Student: The target is a DinB-like domain-containing protein from the Parcubacteria group.

Target sequence: MKTDILQEAIESFDAAVLRFPQDKRRIKLFGEWNLQDIIAHVSGWNIARIEEINRLIDGKEITFINDYDEFNRQSILTRRSYDWDYIYKEFLQTSHDLINAYPKIPDNLLNKRIWSDKEFTPSKWIGIDTDHIKEHLVEIEKFVDKP

Starting binder: EKLSLKEYEEQIKERLRELAERGASFEDIHRELFRMLEDARRDHGDDEDDADFIRSMYLRLMFEVLNLLDKRDEEQQ

A model of the two together, with the target as the first chain:
Amino acid sequence: MKTDILQEAIESFDAAVLRFPQDKRRIKLFGEWNLQDIIAHVSGWNIARIEEINRLIDGKEITFINDYDEFNRQSILTRRSYDWDYIYKEFLQTSHDLINAYPKIPDNLLNKRIWSDKEFTPSKWIGIDTDHIKEHLVEIEKFVDKP
Amino acid sequence: EKLSLKEYEEQIKERLRELAERGASFEDIHRELFRMLEDARRDHGDDEDDADFIRSMYLRLMFEVLNLLDKRDEEQQ
């Protein structure tokens, strides 16, 4: 599975994060979320996807996450006591791991339904993750200087 | 004379290790990685095989940064 589009999206988001004004990292940007919260919940989803990929490869059952808002809330709450360096490092680590996890999916699994009652295949996961990071890039670019 | 991609990777790897040893923040080390990768992209980015190499090189160098900082954090405990 090719990962170049996901990697490019992650790199673009990361470049914008590095250019984001440091003194505004704790200011609310998206509802109640500041930049650090946005990054924290991205890490939460990276970790969840990596676990789903690992369970897929191992032939194990994968639980569908129904309540995205509750998942995001928990990802943020469990990380709010950590400083910027921890949150940013976790984002980079989990993003690196996610990019390296996708090529491990066997080709014969890419177009098979993960859940019998849903139109989700592993081949769709990477586009979902790519679109997710791109949406947050749009949100944070409003606060960064153009290069 | 522009560096080969392998020379870029080794030069960047040494630079990142040097910054980590000097106690630079993870953020500053990562900014330096981006800066040096842009040099490689300017020299080699027009070729599709080289662009693929650079994408793989970034992942290897990011892994190096993460490992360097994990080691430094353990030593500070």

Tutor: Every structure and every effect on binding here is a computed prediction, not a measurement.

Student: Explain what p.Phe26Trp + p.Leu66Val in the binder does to binding.

Tutor: It is predicted to impair binding. In the starting design, binder Phe26 rests against target Tyr88, Lys89 and Leu92, and binder Leu66 against target Lys89 and Gln93. With one enlarged and the other shortened, the binder cannot be placed reliably, and neither swap can be blamed alone.

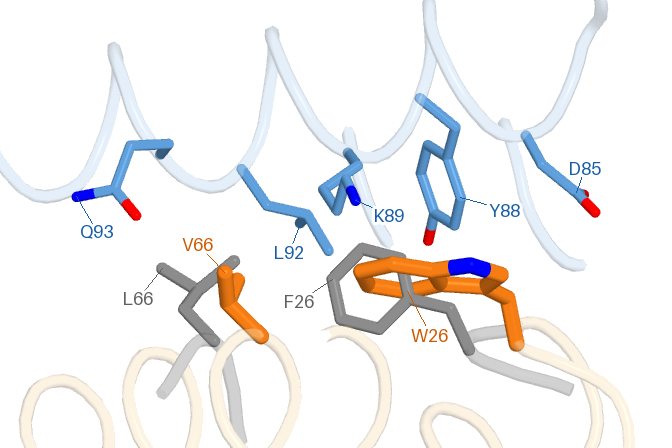
The p.Phe26Trp + p.Leu66Val swaps, with old side chains gray, new ones orange, and target Asp85, Tyr88, Lys89, Leu92 and Gln93 blue. These views use one predicted model apiece and draw its polar contacts as dashes; the discussion ignores those that don't recur across predictions.

Student: Is binding better after p.Glu27Asp, or not?

Tutor: No, it's predicted to be worse. Binder Glu27, in helix 2, forms a salt bridge with target Arg25 and a hydrogen bond with target Trp84. Aspartate keeps the charge but is one carbon shorter, so reach may matter, though the new arrangement is uncertain.

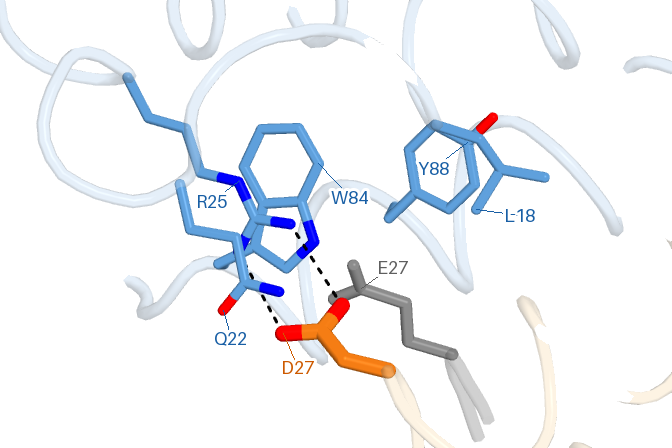
The p.Glu27Asp swap beside target Leu18, Gln22, Arg25, Trp84 and Tyr88.

Student: Determine whether binding rises after p.Glu27Asn + p.Arg55Phe.

Tutor: No, predicted binding falls sharply. Binder Arg55, in helix 3, pairs with target Glu8 and lies against target Asp4 and Gln7. The swaps remove the charges behind both that salt bridge and the one to target Arg25. That is a plausible cost, but no dependable structure confirms it.

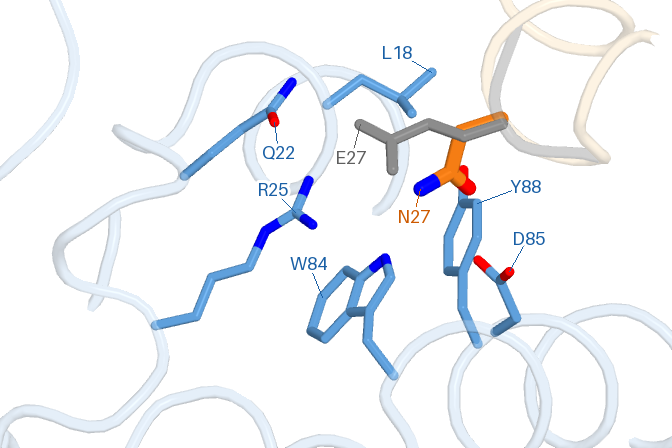
The p.Glu27Asn swap, overlaid on the earlier design's pose, near target Leu18, Arg25, Trp84 and Asp85.

Student: What does p.Phe34His do to binding?

Tutor: It leaves predicted binding about unchanged, so the starting design stays. Binder Phe34, in helix 2, leans on target Asp14 and Leu18. Histidine still meets that leucine and hydrogen-bonds to the aspartate, perhaps an even trade of packing for a polar contact.

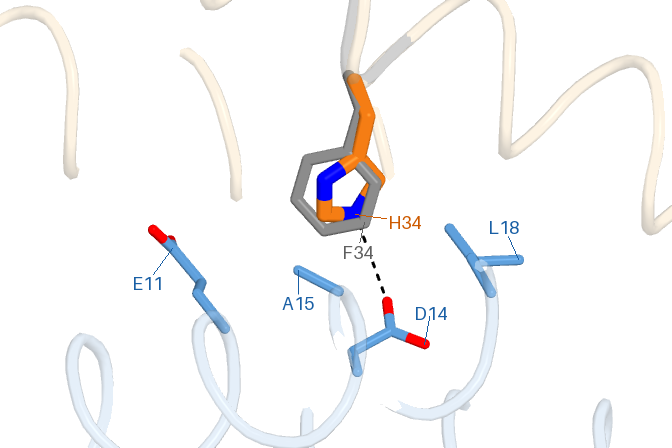
The p.Phe34His swap with target Glu11, Asp14, Ala15 and Leu18.

Student: Is binding better after p.Phe26Trp + p.Tyr58Thr?

Tutor: No, it's modelled as worse, with no clear docking position. Tryptophan may crowd the spot by target Tyr88 and Leu92, while threonine may fall short of target Glu11, which binder Tyr58 touches. Both designs with binder Trp26 do worse, but neither isolates it.

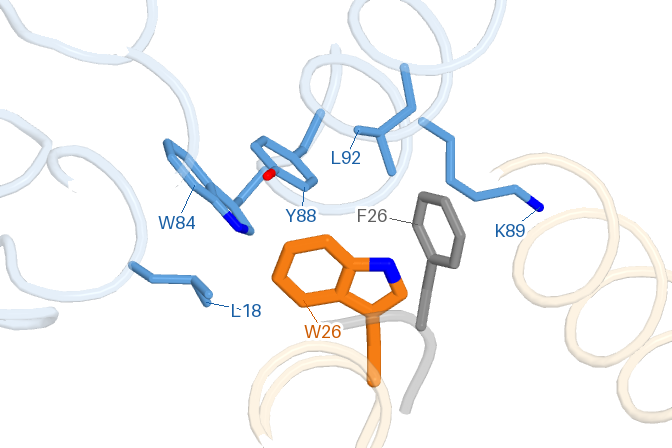
The p.Phe26Trp swap among target Leu18, Trp84, Tyr88, Lys89 and Leu92.

Student: Determine whether binding rises after p.Leu66Gln.

Tutor: No, it is expected to fall. Binder Leu66, in helix 3, offers a nonpolar surface to target Lys89 and Gln93, whose side chains have hydrocarbon stems. A polar amide probably suits that patch less well, although its contacts cannot be assigned with confidence.

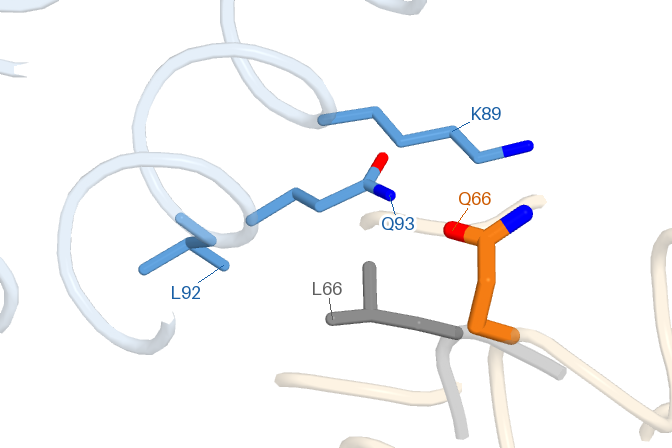
The p.Leu66Gln swap facing target Lys89, Leu92 and Gln93.

Student: Explain what p.Leu66Phe does to binding.

Tutor: It greatly enhances predicted binding, making this the best design so far. Binder Phe66 keeps leucine's contacts with target Lys89 and Gln93 and also reaches target Leu92 and His96. The broad nonpolar ring seems to cover this helix face more fully. Other contacts shift too: binder Phe26 and Glu27 gain backbone hydrogen bonds with target Asp85, while binder Leu59 loses its own with target His96.

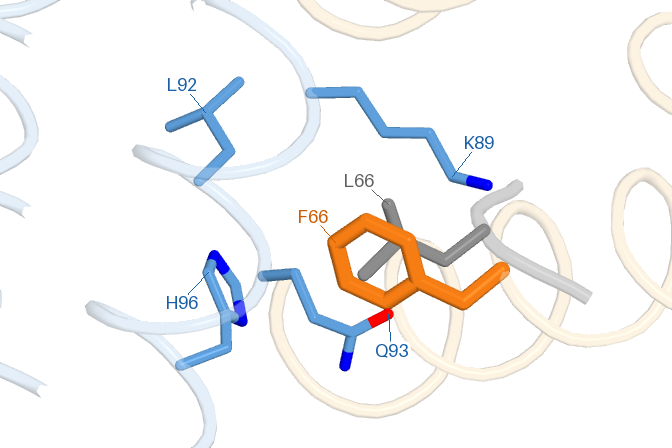
The p.Leu66Phe swap facing target Lys89, Leu92, Gln93 and His96.

Student: With binder Phe66 carried forward, is binding better after p.Glu27Asp, or not?

Tutor: No, it's predicted to be far worse. Aspartate retains the salt bridge to target Arg25 and the hydrogen bond to target Trp84, but packs against that tryptophan instead of target Tyr88. The shorter side chain may strain the geometry, though the contacts hardly explain so large a drop.

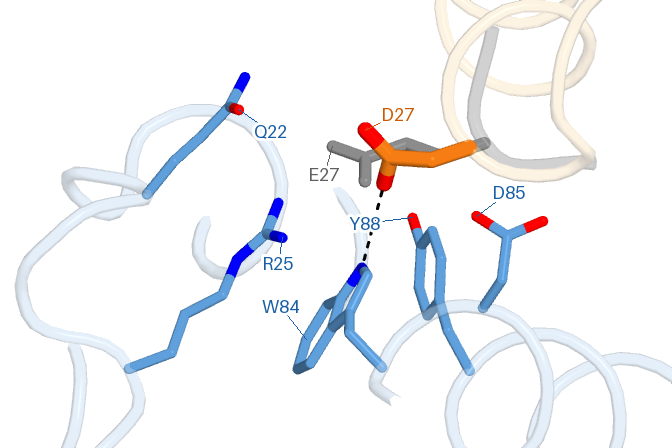
The p.Glu27Asp swap with target Gln22, Arg25, Trp84, Asp85 and Tyr88.

Student: Does binding rise after p.Glu27Gln?

Tutor: No, computed binding falls steeply. Glutamine matches glutamate's length and hydrogen-bonds to target Arg25 and Trp84, but being neutral, it cannot form the salt bridge. Taken with the aspartate result, this suggests the site needs both charge and reach.

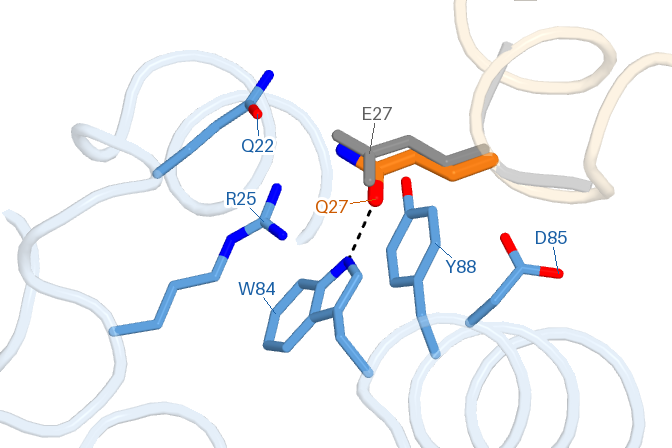
The p.Glu27Gln swap with target Gln22, Arg25, Trp84, Asp85 and Tyr88.

Student: Explain what p.Arg55Trp does to binding.

Tutor: It severely impairs predicted binding and leaves the binder's placement uncertain. Flexible, positive binder Arg55 suits the acidic patch around target Asp4 and Glu8. Tryptophan removes the charge and adds a rigid, bulky ring system that may not fit there.

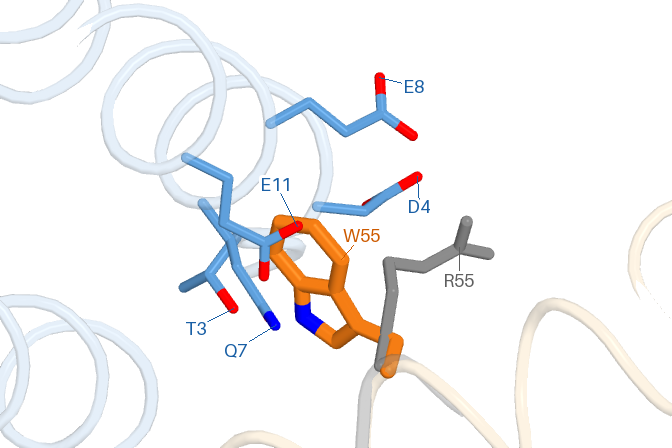
The p.Arg55Trp swap, overlaid on the earlier design's pose, near target Thr3, Asp4, Gln7, Glu8 and Glu11.

Student: Is binding better after p.Leu37Trp, or not?

Tutor: Better, yes, in the prediction, and this becomes the best design so far. Binder Leu37, in helix 2, makes no consistent contact, whereas the larger tryptophan reaches target Glu11. Binder Arg41 and Tyr58 lose hold of that glutamate, while binder Leu59 and Phe63 regain contact with target His96. The benefit may come from this wider rearrangement.

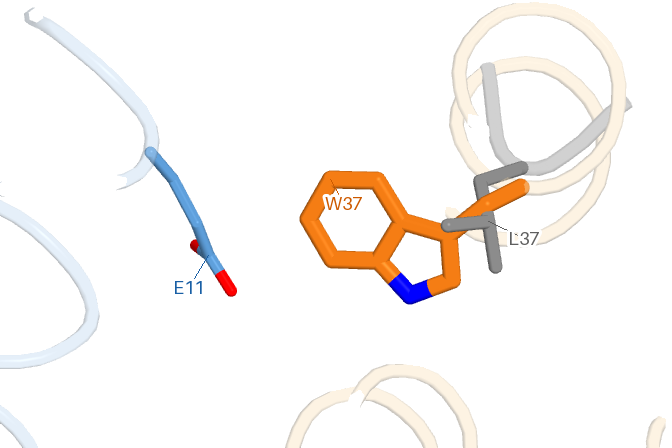
The p.Leu37Trp swap beside target Glu11.

Student: Determine whether binding rises after p.Trp37Phe + p.Phe63Glu.

Tutor: Yes, predicted binding rises, and both swaps join the best design so far. Binder Phe37 has no steady contact with target Glu11, and binder Tyr58 returns to it. In helix 3, binder Glu63 lies against target His96, as phenylalanine did. A carboxylate may suit that histidine, but no new salt bridge appears, and neither swap can claim the credit alone.

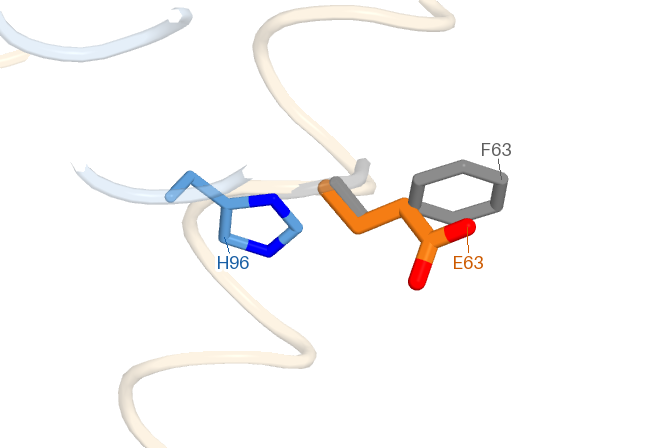
The p.Phe63Glu swap beside target His96.

Student: What does p.Gln76Asn do to binding?

Tutor: It leaves modelled binding essentially unchanged and is not kept. Binder position 76 sits near the end of helix 3, where neither amide engages the target consistently.

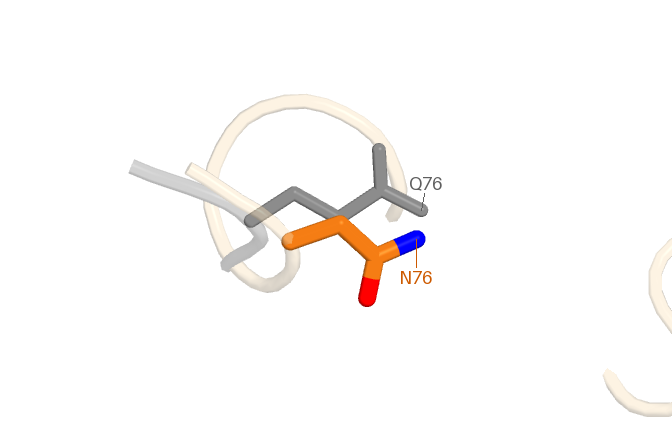
The p.Gln76Asn swap, with no target residue near enough to draw.

Student: Is binding better after p.Phe37Trp + p.Asp47Ser, or not?

Tutor: Not better; it's predicted to be about the same, so neither swap stays. Binder Trp37 again takes over target Glu11 from binder Tyr58, while the binder's loop position 47 has no stable contact either way. This hints that binder Glu63 matters more to the earlier gain than the choice of ring, without proving it.

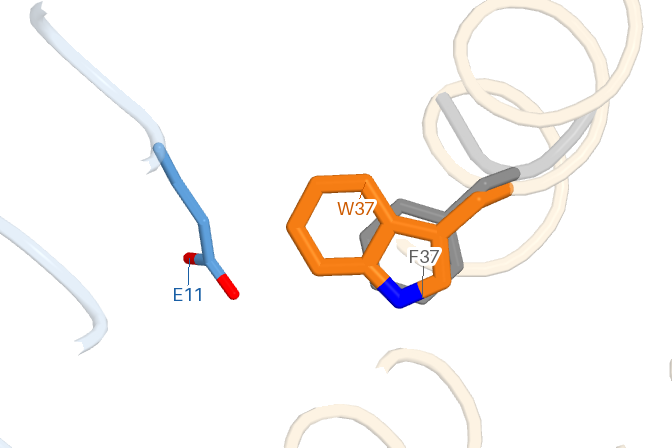
The p.Phe37Trp swap beside target Glu11.

Student: Determine whether binding rises after p.Leu59His.

Tutor: No, predicted binding stays roughly flat, and leucine remains. Binder Leu59, in helix 3, nestles against target Gln7, His96 and Ile99. Histidine gives up the glutamine contact but adds hydrogen bonds to target His96 and Asn100. Those may only repay the cost of taking a polar ring out of water.

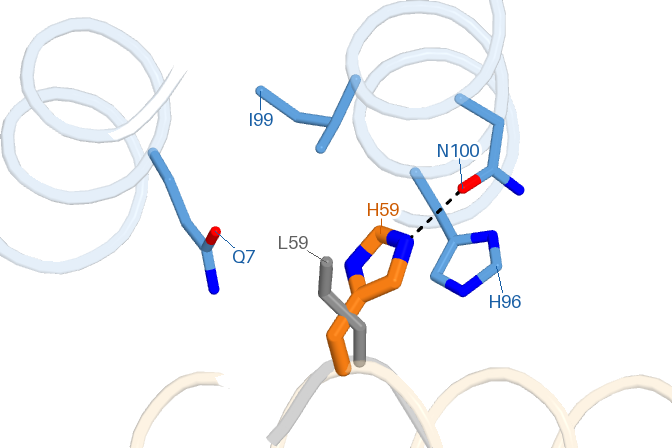
The p.Leu59His swap among target Gln7, His96, Ile99 and Asn100.

Student: Explain what p.Phe34Ser does to binding.

Tutor: It leaves computed binding much the same and is not carried forward. Binder Phe34 now covers target Ala15 and Leu18, whereas little serine only grazes target Asp14 and Leu18. Binder His30 gains packing against target Asp14, and binder Asp70 a salt bridge with target Lys89. Either these compensate, or the ring may contribute little.

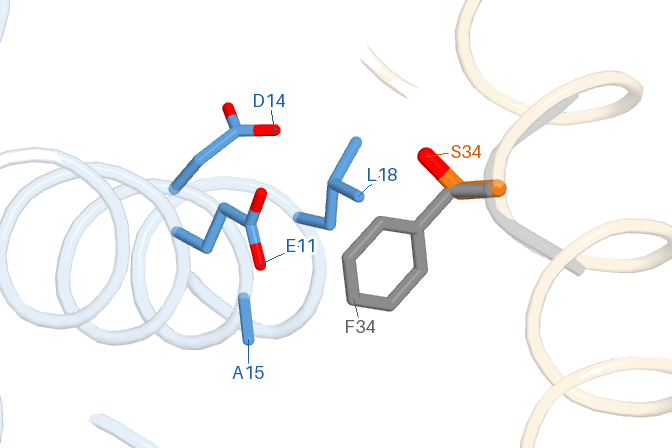
The p.Phe34Ser swap with target Glu11, Asp14, Ala15 and Leu18.

Student: Is binding better after p.Arg55Gln + p.Leu59His?

Tutor: Not better; the prediction is about unchanged. Binder Gln55 keeps contact with target Gln7 but loses target Asp4 and the salt bridge to target Glu8, while binder His59 hydrogen-bonds to target Asn100. That bridge looks dispensable, at least in this pairing, so tryptophan's trouble at binder position 55 may lie more in its bulk than in the lost charge.

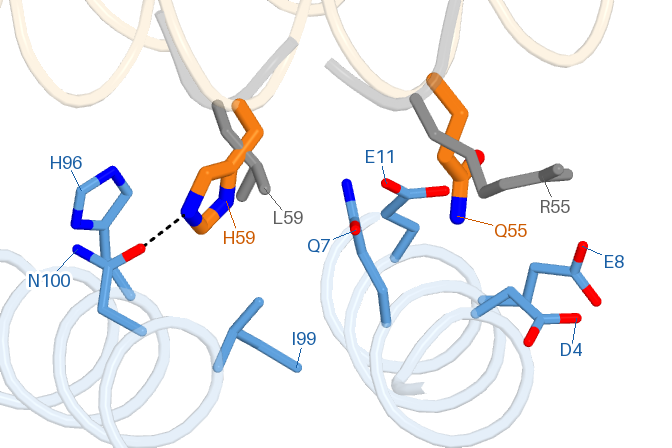
The p.Arg55Gln + p.Leu59His swaps with target Asp4, Gln7, Glu8, Glu11, His96, Ile99 and Asn100.

Student: Which design is best overall?

Tutor: The one carrying p.Leu37Phe + p.Phe63Glu + p.Leu66Phe relative to the start. Its predicted binding is far better than the starting design's, and its interface is confidently modelled.

Its sequence: EKLSLKEYEEQIKERLRELAERGASFEDIHRELFRMFEDARRDHGDDEDDADFIRSMYLRLMEEVFNLLDKRDEEQQ

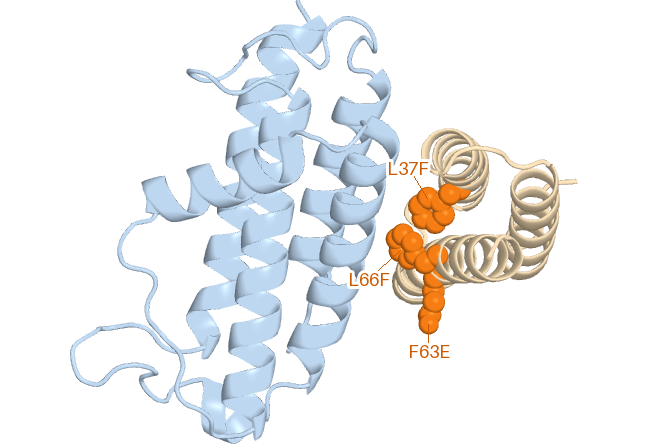
The whole final complex, with the target pale blue, the binder pale orange, and side chains that differ from the start as orange spheres.

Student: So what does this target want from a binder?

Tutor: The predictions most clearly favor two binder residues. One is Phe66, a broad nonpolar ring across target Lys89, Leu92, Gln93 and His96. The other is Glu27, with the charge and length to engage target Arg25, Trp84 and Tyr88. Around them, binder Phe26 and His30 pack against target Tyr88 and Leu92, though no swap tests either alone.

They also favor an aromatic residue at binder position 37, with Phe37 and Glu63 doing well together. Binder position 55 seems to suit a flexible polar side chain: arginine, or glutamine alongside His59. Binder position 59 accepts leucine or histidine, and position 34 tolerates histidine or serine.

On the binder, the predictions argue against shortening or neutralizing Glu27, putting glutamine at position 66, or placing a bulky aromatic at position 55. Tryptophan at position 26 is suspect too, though only from combined swaps.